The target was a DUF2007 domain-containing protein from Pseudomonas.

Target sequence: MYTLLEFKDEALATYLNSALRRHGLDSDVISLGVDPQGLPIFTIICLRISQLTLARHLIYSSRSFIVDLEAEAASKLLAIRRQHRQALLGRLTSPPALWFSAVALTIAALGYWFEW

Starting minibinder sequence: GSVTVEEDGNVIRVTAIDDDGEEIIVEATGRFSDDVPSPASLVAFDKNGNPVLKYLSPRDYTREEAIERATDIANWALDRIKRLKDQ

All structures and outcomes here were computed rather than measured, with each substitution judged from a prediction of the complex.

## Variant 1: position 56

We begin in a binder loop with p.Leu56Glu, which was predicted to bind far worse than the starting design. Leucine had rested against the target's Asp28, whereas the variant could not be placed with confidence. Repulsion between two carboxylates is a plausible reason, and the starting design remained the current lead.

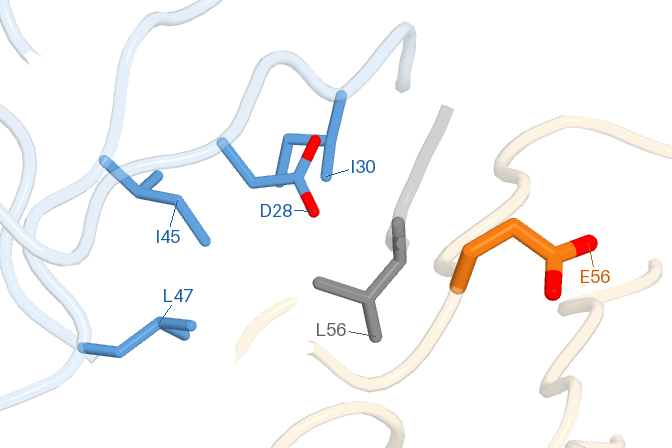
The p.Leu56Glu substitution is overlaid on the earlier pose, with the old side chain gray, the new one orange, and target Asp28, Ile30, Ile45 and Leu47 blue. Each close-up shows one of several predicted models, with close polar atoms joined by dashes; the description keeps to bonds found in a majority of the models.

## Variant 2: position 53

In the binder's fifth strand, p.Leu53Ala was predicted to bind far better and became the current lead. Leucine had leaned on target Ile30, while alanine only grazed Ile30, Ser31 and Leu32. Next door, binder Lys54 gained a backbone-to-backbone hydrogen bond with target Ser31, and binder Tyr55 traded target Glu10 for Met1 and Asp28. The smaller side chain may have let the two strands approach closely enough to pair.

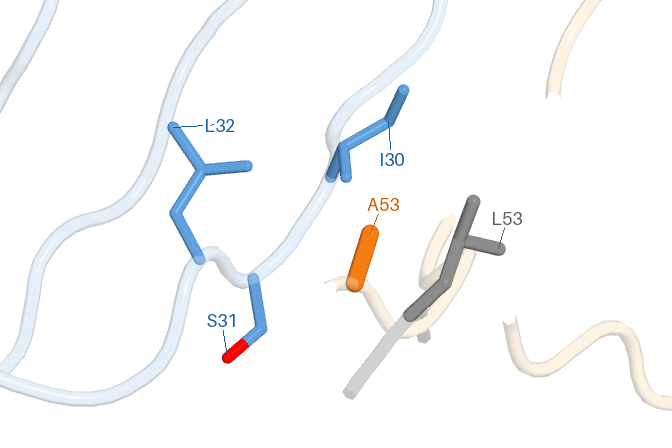
Here p.Leu53Ala appears beside target Ile30, Ser31 and Leu32.

## Variant 3: positions 52, 54 and 57

Together, p.Val52Lys, p.Lys54Glu and p.Ser57Glu ranked far lower than the current lead, and no reliable complex emerged. Valine had made little contact, but lysine had paired with the backbone of target Ser31, and serine had hydrogen-bonded to target Asp28 and the Val29 backbone. A glutamate near Asp28 may have been repelled, though the three effects cannot be separated.

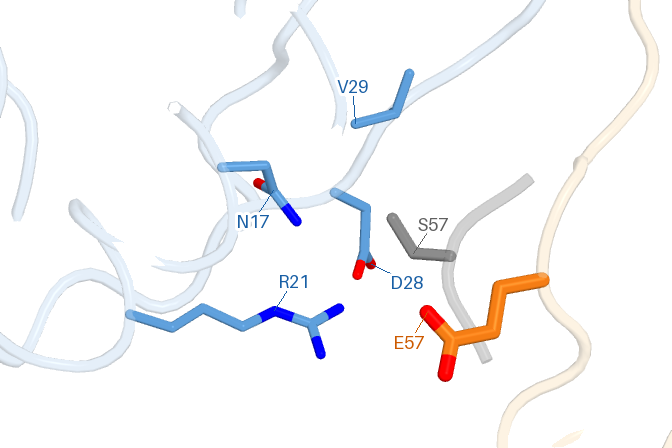
The p.Ser57Glu substitution is laid onto the earlier pose near target Asn17, Arg21, Asp28 and Val29.

## Variant 4: positions 55, 57 and 76

Combining p.Tyr55Pro, p.Ser57Pro and p.Trp76Phe was predicted to impair binding severely, leaving the binder's placement uncertain. Tyrosine and serine had both hydrogen-bonded to target Asp28, and tryptophan had covered a largely hydrophobic patch. Proline lacks their hydroxyl groups and restricts the backbone, so it may have disturbed the strand and loop, but any of the substitutions could have contributed.

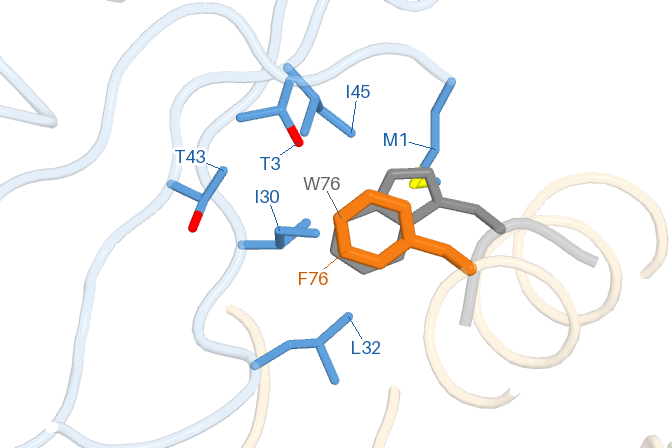
Here p.Trp76Phe is drawn with target Met1, Thr3, Ile30, Leu32, Thr43 and Ile45.

## Variant 5: position 76

On its own, p.Trp76Phe was predicted to bind much more weakly. From the binder's first helix, tryptophan had spanned target Met1, Ile30, Leu32, Thr43 and Ile45. Phenylalanine no longer reached Ile30 or Thr43, and the backbone bond between binder Lys54 and target Ser31 disappeared. One ring was apparently too small for this surface.

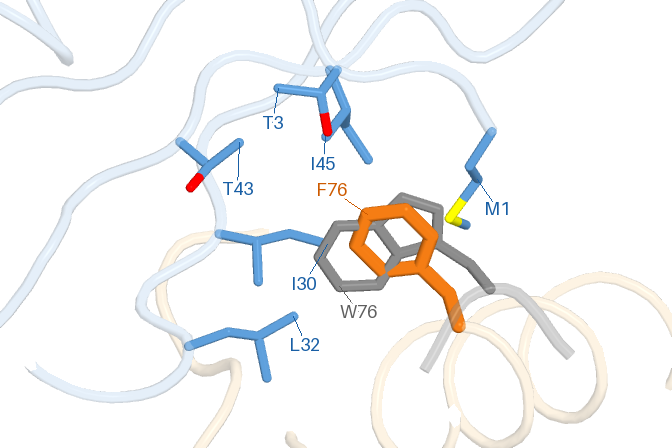
The single substitution p.Trp76Phe sits among target Met1, Ile30, Leu32, Thr43 and Ile45.

## Variant 6: positions 56, 59 and 80

The variant carrying p.Leu56Tyr, p.Arg59Leu and p.Arg80Leu ranked far lower, with no dependable arrangement of the chains. In the current lead, Leu56 nestled among target Glu10, Val29, Ser31 and Phe42. Binder Arg59 formed salt bridges with target Asp26 and Asp28, and binder Arg80 lay against target Leu32. Crowding by tyrosine or the loss of positive charge could each have mattered.

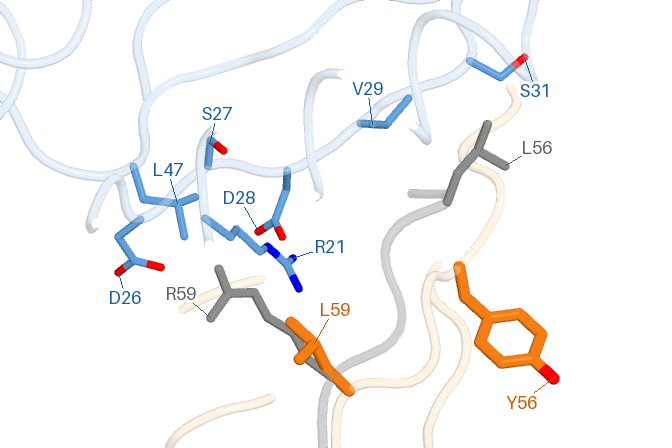
Both p.Leu56Tyr and p.Arg59Leu are superimposed on the earlier pose beside target Arg21, Asp26, Asp28, Val29 and Ser31.

## Variant 7: position 76

Back in the helix, p.Trp76His was predicted to bind far worse. Tryptophan's broad contact around target Ile30 and Leu32 gave way to a complex that could not be modelled confidently. Histidine is smaller and more polar, which probably suited that greasy surface poorly.

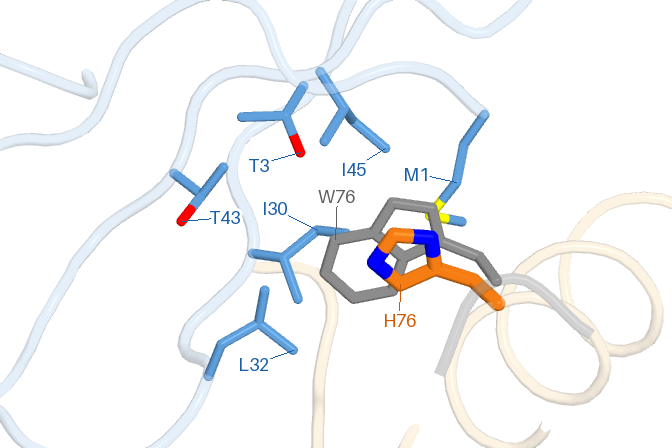
This view shows p.Trp76His with target Met1, Ile30, Leu32, Thr43 and Ile45.

## Variant 8: position 69

Earlier in the same helix, p.Arg69Trp was predicted to impair binding greatly. Arginine had touched target Met1 and Leu47 and formed a salt bridge with Asp28, while the variant found no convincing position. A bulky, neutral ring presumably could not replace a flexible, positively charged chain.

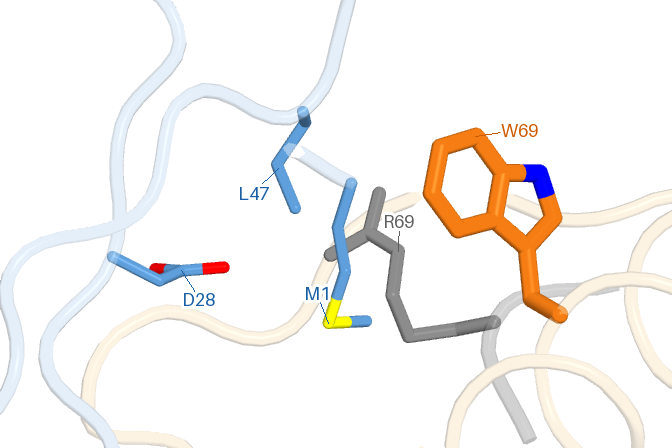
Target Met1, Asp28 and Leu47 are shown around p.Arg69Trp.

## Variant 9: position 76

With p.Trp76Tyr, the design ranked far lower. Tyrosine kept most of tryptophan's partners and hydrogen-bonded to target Thr3, but it lost target Thr43, and binder Tyr55 lost its hydrogen bond to target Asp28. Taken with phenylalanine and histidine, this suggests that the size and shape of the indole mattered more than aromatic character alone.

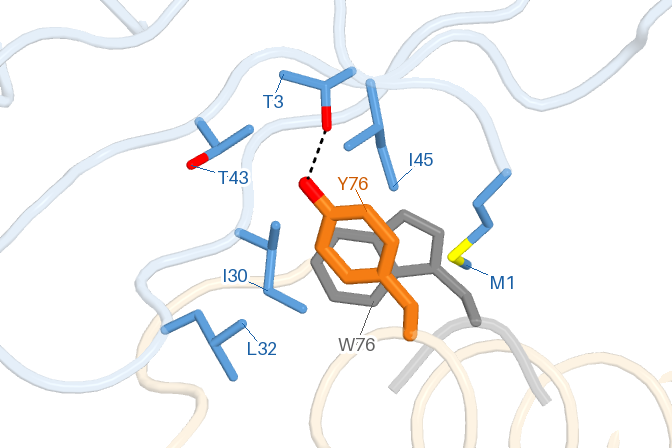
Here p.Trp76Tyr faces target Met1, Thr3, Ile30, Leu32, Thr43 and Ile45.

## Variant 10: position 80

One helical turn along, p.Arg80Asn was predicted to bind more weakly. Both residues touched target Leu32, and the variant gained backbone hydrogen bonds elsewhere, although binder Arg69 lost contact with target Met1. The contacts do not readily explain this result.

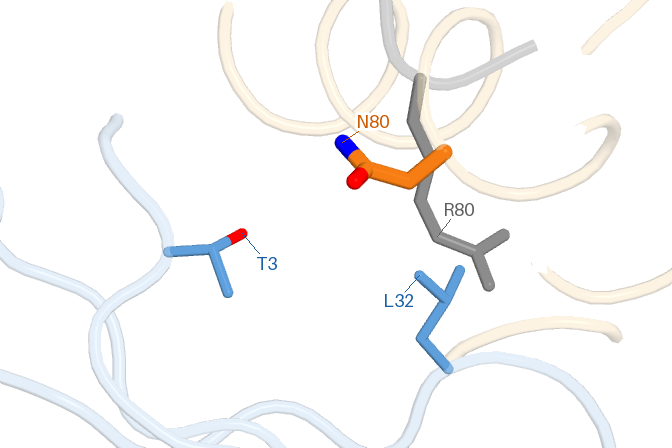
The p.Arg80Asn substitution appears with target Thr3 and Leu32.

## Variant 11: position 72

Also in the helix, p.Asp72Leu was predicted to bind much worse, so variant 2 remained the current lead. Aspartate had rested on target Met1, and with leucine no trustworthy complex was obtained. Leucine might seem a natural partner for methionine, but this site beside the target's amino terminus may prefer an acidic group.

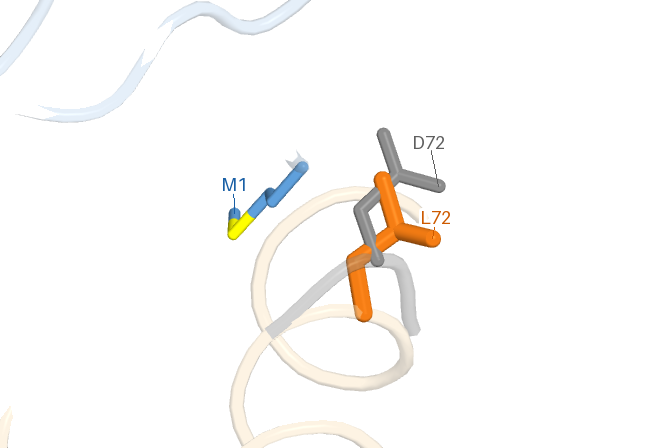
Here p.Asp72Leu is shown next to target Met1.

## Variant 12: positions 55, 57 and 77

The combination of p.Tyr55Met, p.Ser57His and p.Ala77Leu was predicted to bind more tightly, and all three were carried forward. Methionine kept tyrosine's packing against target Met1, Asp28 and Ile30, without the hydrogen bond. Histidine reached target Arg21 with a new hydrogen bond, and leucine brushed target Leu32 where alanine had made no consistent contact. Binder Arg80 also regained a salt bridge with target Glu6, seen in the starting design. No single substitution can take the credit.

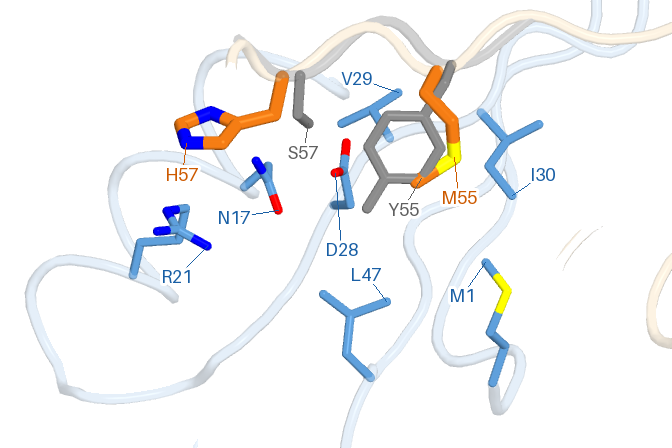
Both p.Tyr55Met and p.Ser57His are drawn with target Met1, Arg21, Asp28, Val29 and Ile30.

## Variant 13: position 53

Returning to the strand, p.Ala53Tyr ranked far lower than the new current lead. Tyrosine pressed against target Met1 and Ile30, where alanine had made only glancing contact. However, binder Met55 lost target Asp28, binder Leu56 lost target Ser31, and binder His57 lost its bond to target Arg21. As with leucine, bulk here seemed to cost the neighbors their fit.

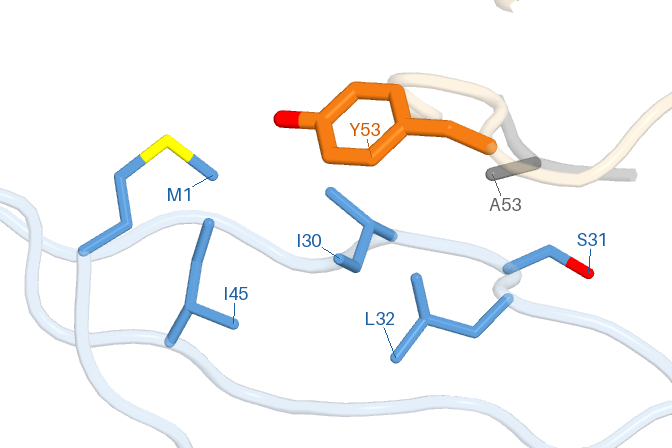
This close-up shows p.Ala53Tyr with target Met1, Ile30, Ser31, Leu32 and Ile45.

## Variant 14: position 57

In the loop, p.His57Asn was predicted to bind about as well and was not kept. Asparagine stayed against target Asp28 and exchanged the hydrogen bond with target Arg21 for bonds to Asn17 and the Val29 backbone. This polar region appeared to offer interchangeable partners.

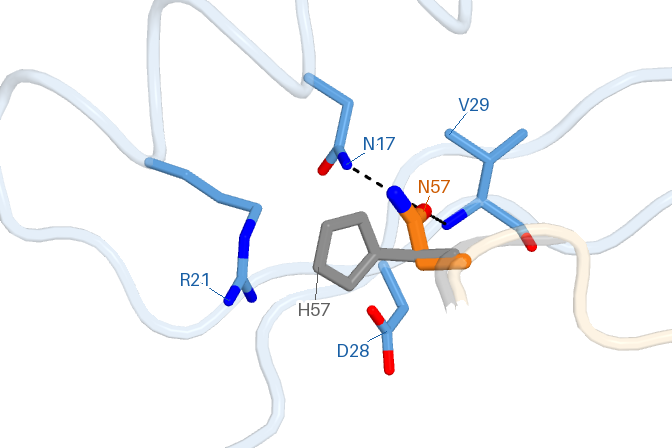
Target Asn17, Arg21, Asp28 and Val29 accompany p.His57Asn.

## Variant 15: position 59

Further along, p.Arg59Asn ranked about the same, leaving the current lead in place. Arginine had formed salt bridges with target Asp26 and Asp28 but also sat near the positive target Arg21. Asparagine scarcely reached the target, so lost attraction and relieved repulsion may have cancelled.

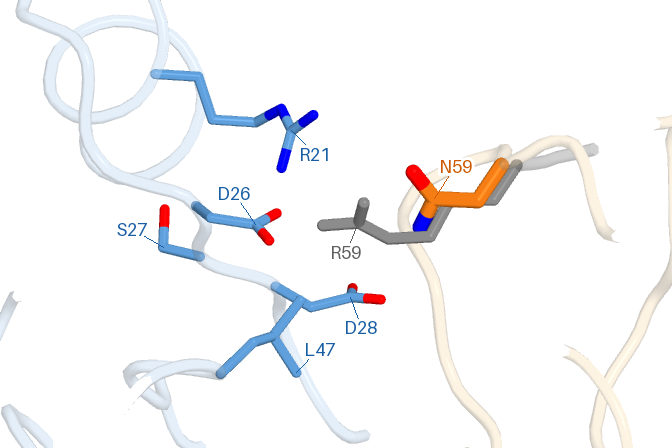
Here p.Arg59Asn appears with target Arg21, Asp26, Ser27, Asp28 and Leu47.

## Variant 16: positions 56, 57 and 76

Introducing p.Leu56Arg, p.His57Tyr and p.Trp76Ser was predicted to impair binding sharply, and no credible binding mode remained. Leucine had contacted target Val29 and Phe42, histidine had bonded to target Arg21, and tryptophan had covered the hydrophobic patch. The earlier variants suggest that losing tryptophan could have been enough, although the other substitutions were not isolated.

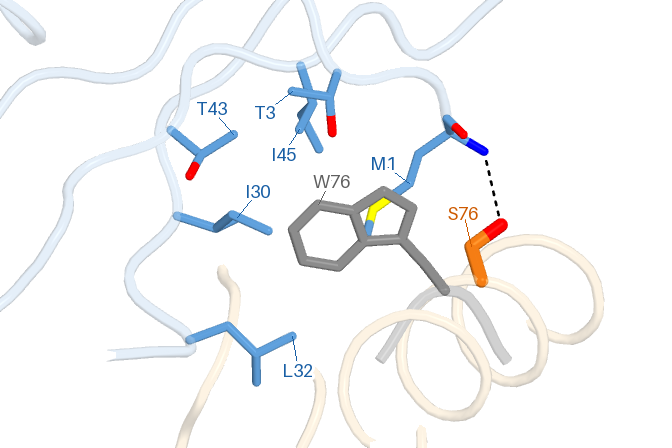
The p.Trp76Ser substitution is shown among target Met1, Ile30, Leu32, Thr43 and Ile45.

## Variant 17: position 73

In the helix, p.Ile73Phe was predicted to improve binding and became the current lead. Isoleucine had touched only target Met1, whereas phenylalanine also reached Ile30, plausibly extending the hydrophobic cover beside binder Trp76. Binder His57 rearranged too, bonding to target Thr14 through its side chain and to target Arg21 through its backbone.

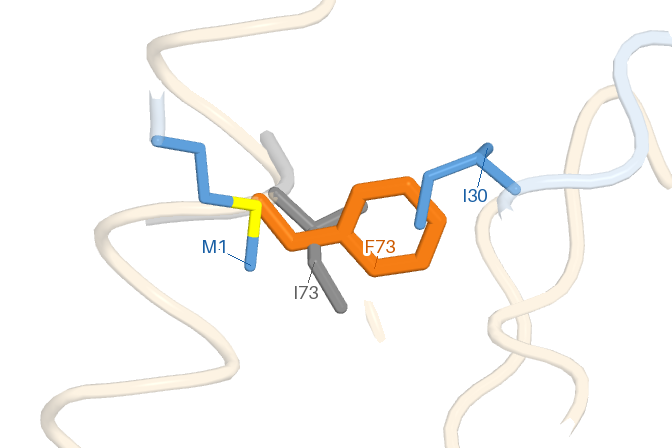
Here p.Ile73Phe lies beside target Met1 and Ile30.

## Variant 18: position 72

Next door, p.Asp72Glu was predicted to leave binding essentially unchanged and was not adopted. Glutamate touched target Met1 just as aspartate had. Set against the earlier leucine variant, this suggests that charge or polarity mattered more than length.

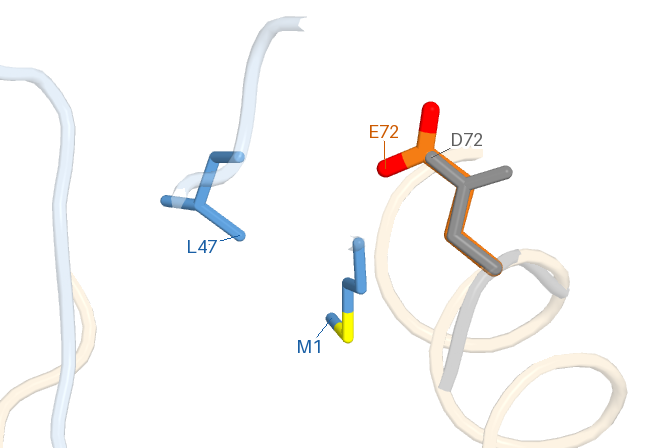
Target Met1 and Leu47 are drawn with p.Asp72Glu.

## Variant 19: position 58

The loop substitution p.Pro58Thr ranked about level with the current lead, which was retained. Proline had only skimmed target Asp28, and threonine made no lasting contact. Some nearby contacts shifted, but this position seemed peripheral.

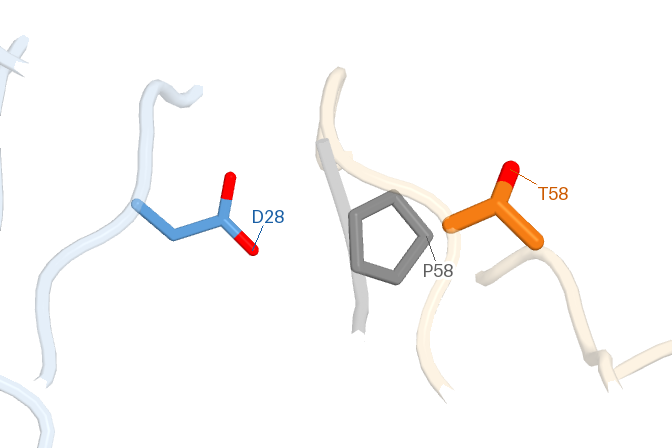
This view shows p.Pro58Thr with target Asp28.

## What this target wants from a binder

The highest-ranked design was variant 17, carrying p.Leu53Ala, p.Tyr55Met, p.Ser57His, p.Ile73Phe and p.Ala77Leu. It was predicted to bind far better than the start, with a confidently modelled interface.

Final sequence: GSVTVEEDGNVIRVTAIDDDGEEIIVEATGRFSDDVPSPASLVAFDKNGNPVAKMLHPRDYTREEAIERATDFANWLLDRIKRLKDQ

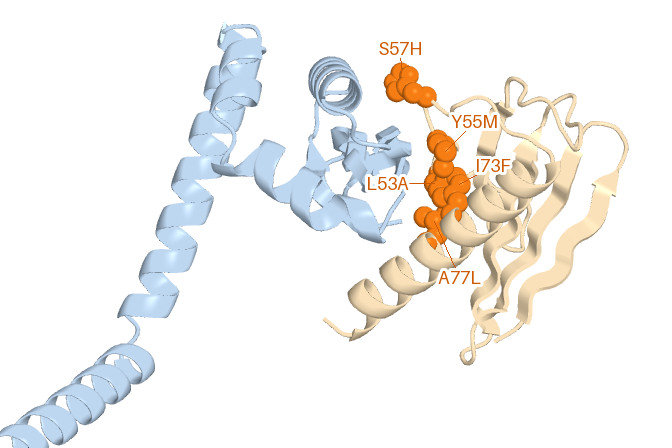
The whole final complex shows the target in pale blue and the binder in pale orange, with side chains that differ from the start as orange spheres.

The predictions favored a binder helix that covered the target's Met1, Ile30, Leu32, Thr43 and Ile45 with large aromatic side chains: tryptophan at position 76 and phenylalanine at 73. Around them, they favored an acidic residue at binder position 72 and arginines at 69 and 80, the latter pairing with target Glu6.

Along the binder's strand and loop, they favored a small residue at 53, with the backbones of 54 and 56 bonded to target Ser31 and Val29. The best design packed methionine at 55 and leucine at 56 against the target, while either histidine or asparagine supplied hydrogen bonds at 57. Positions 58 and 59 tolerated the single substitutions tried.

The predictions argued against bulk at binder position 53, glutamate at 56, tryptophan at 69, leucine at 72, asparagine at 80 and any of the smaller rings at 76.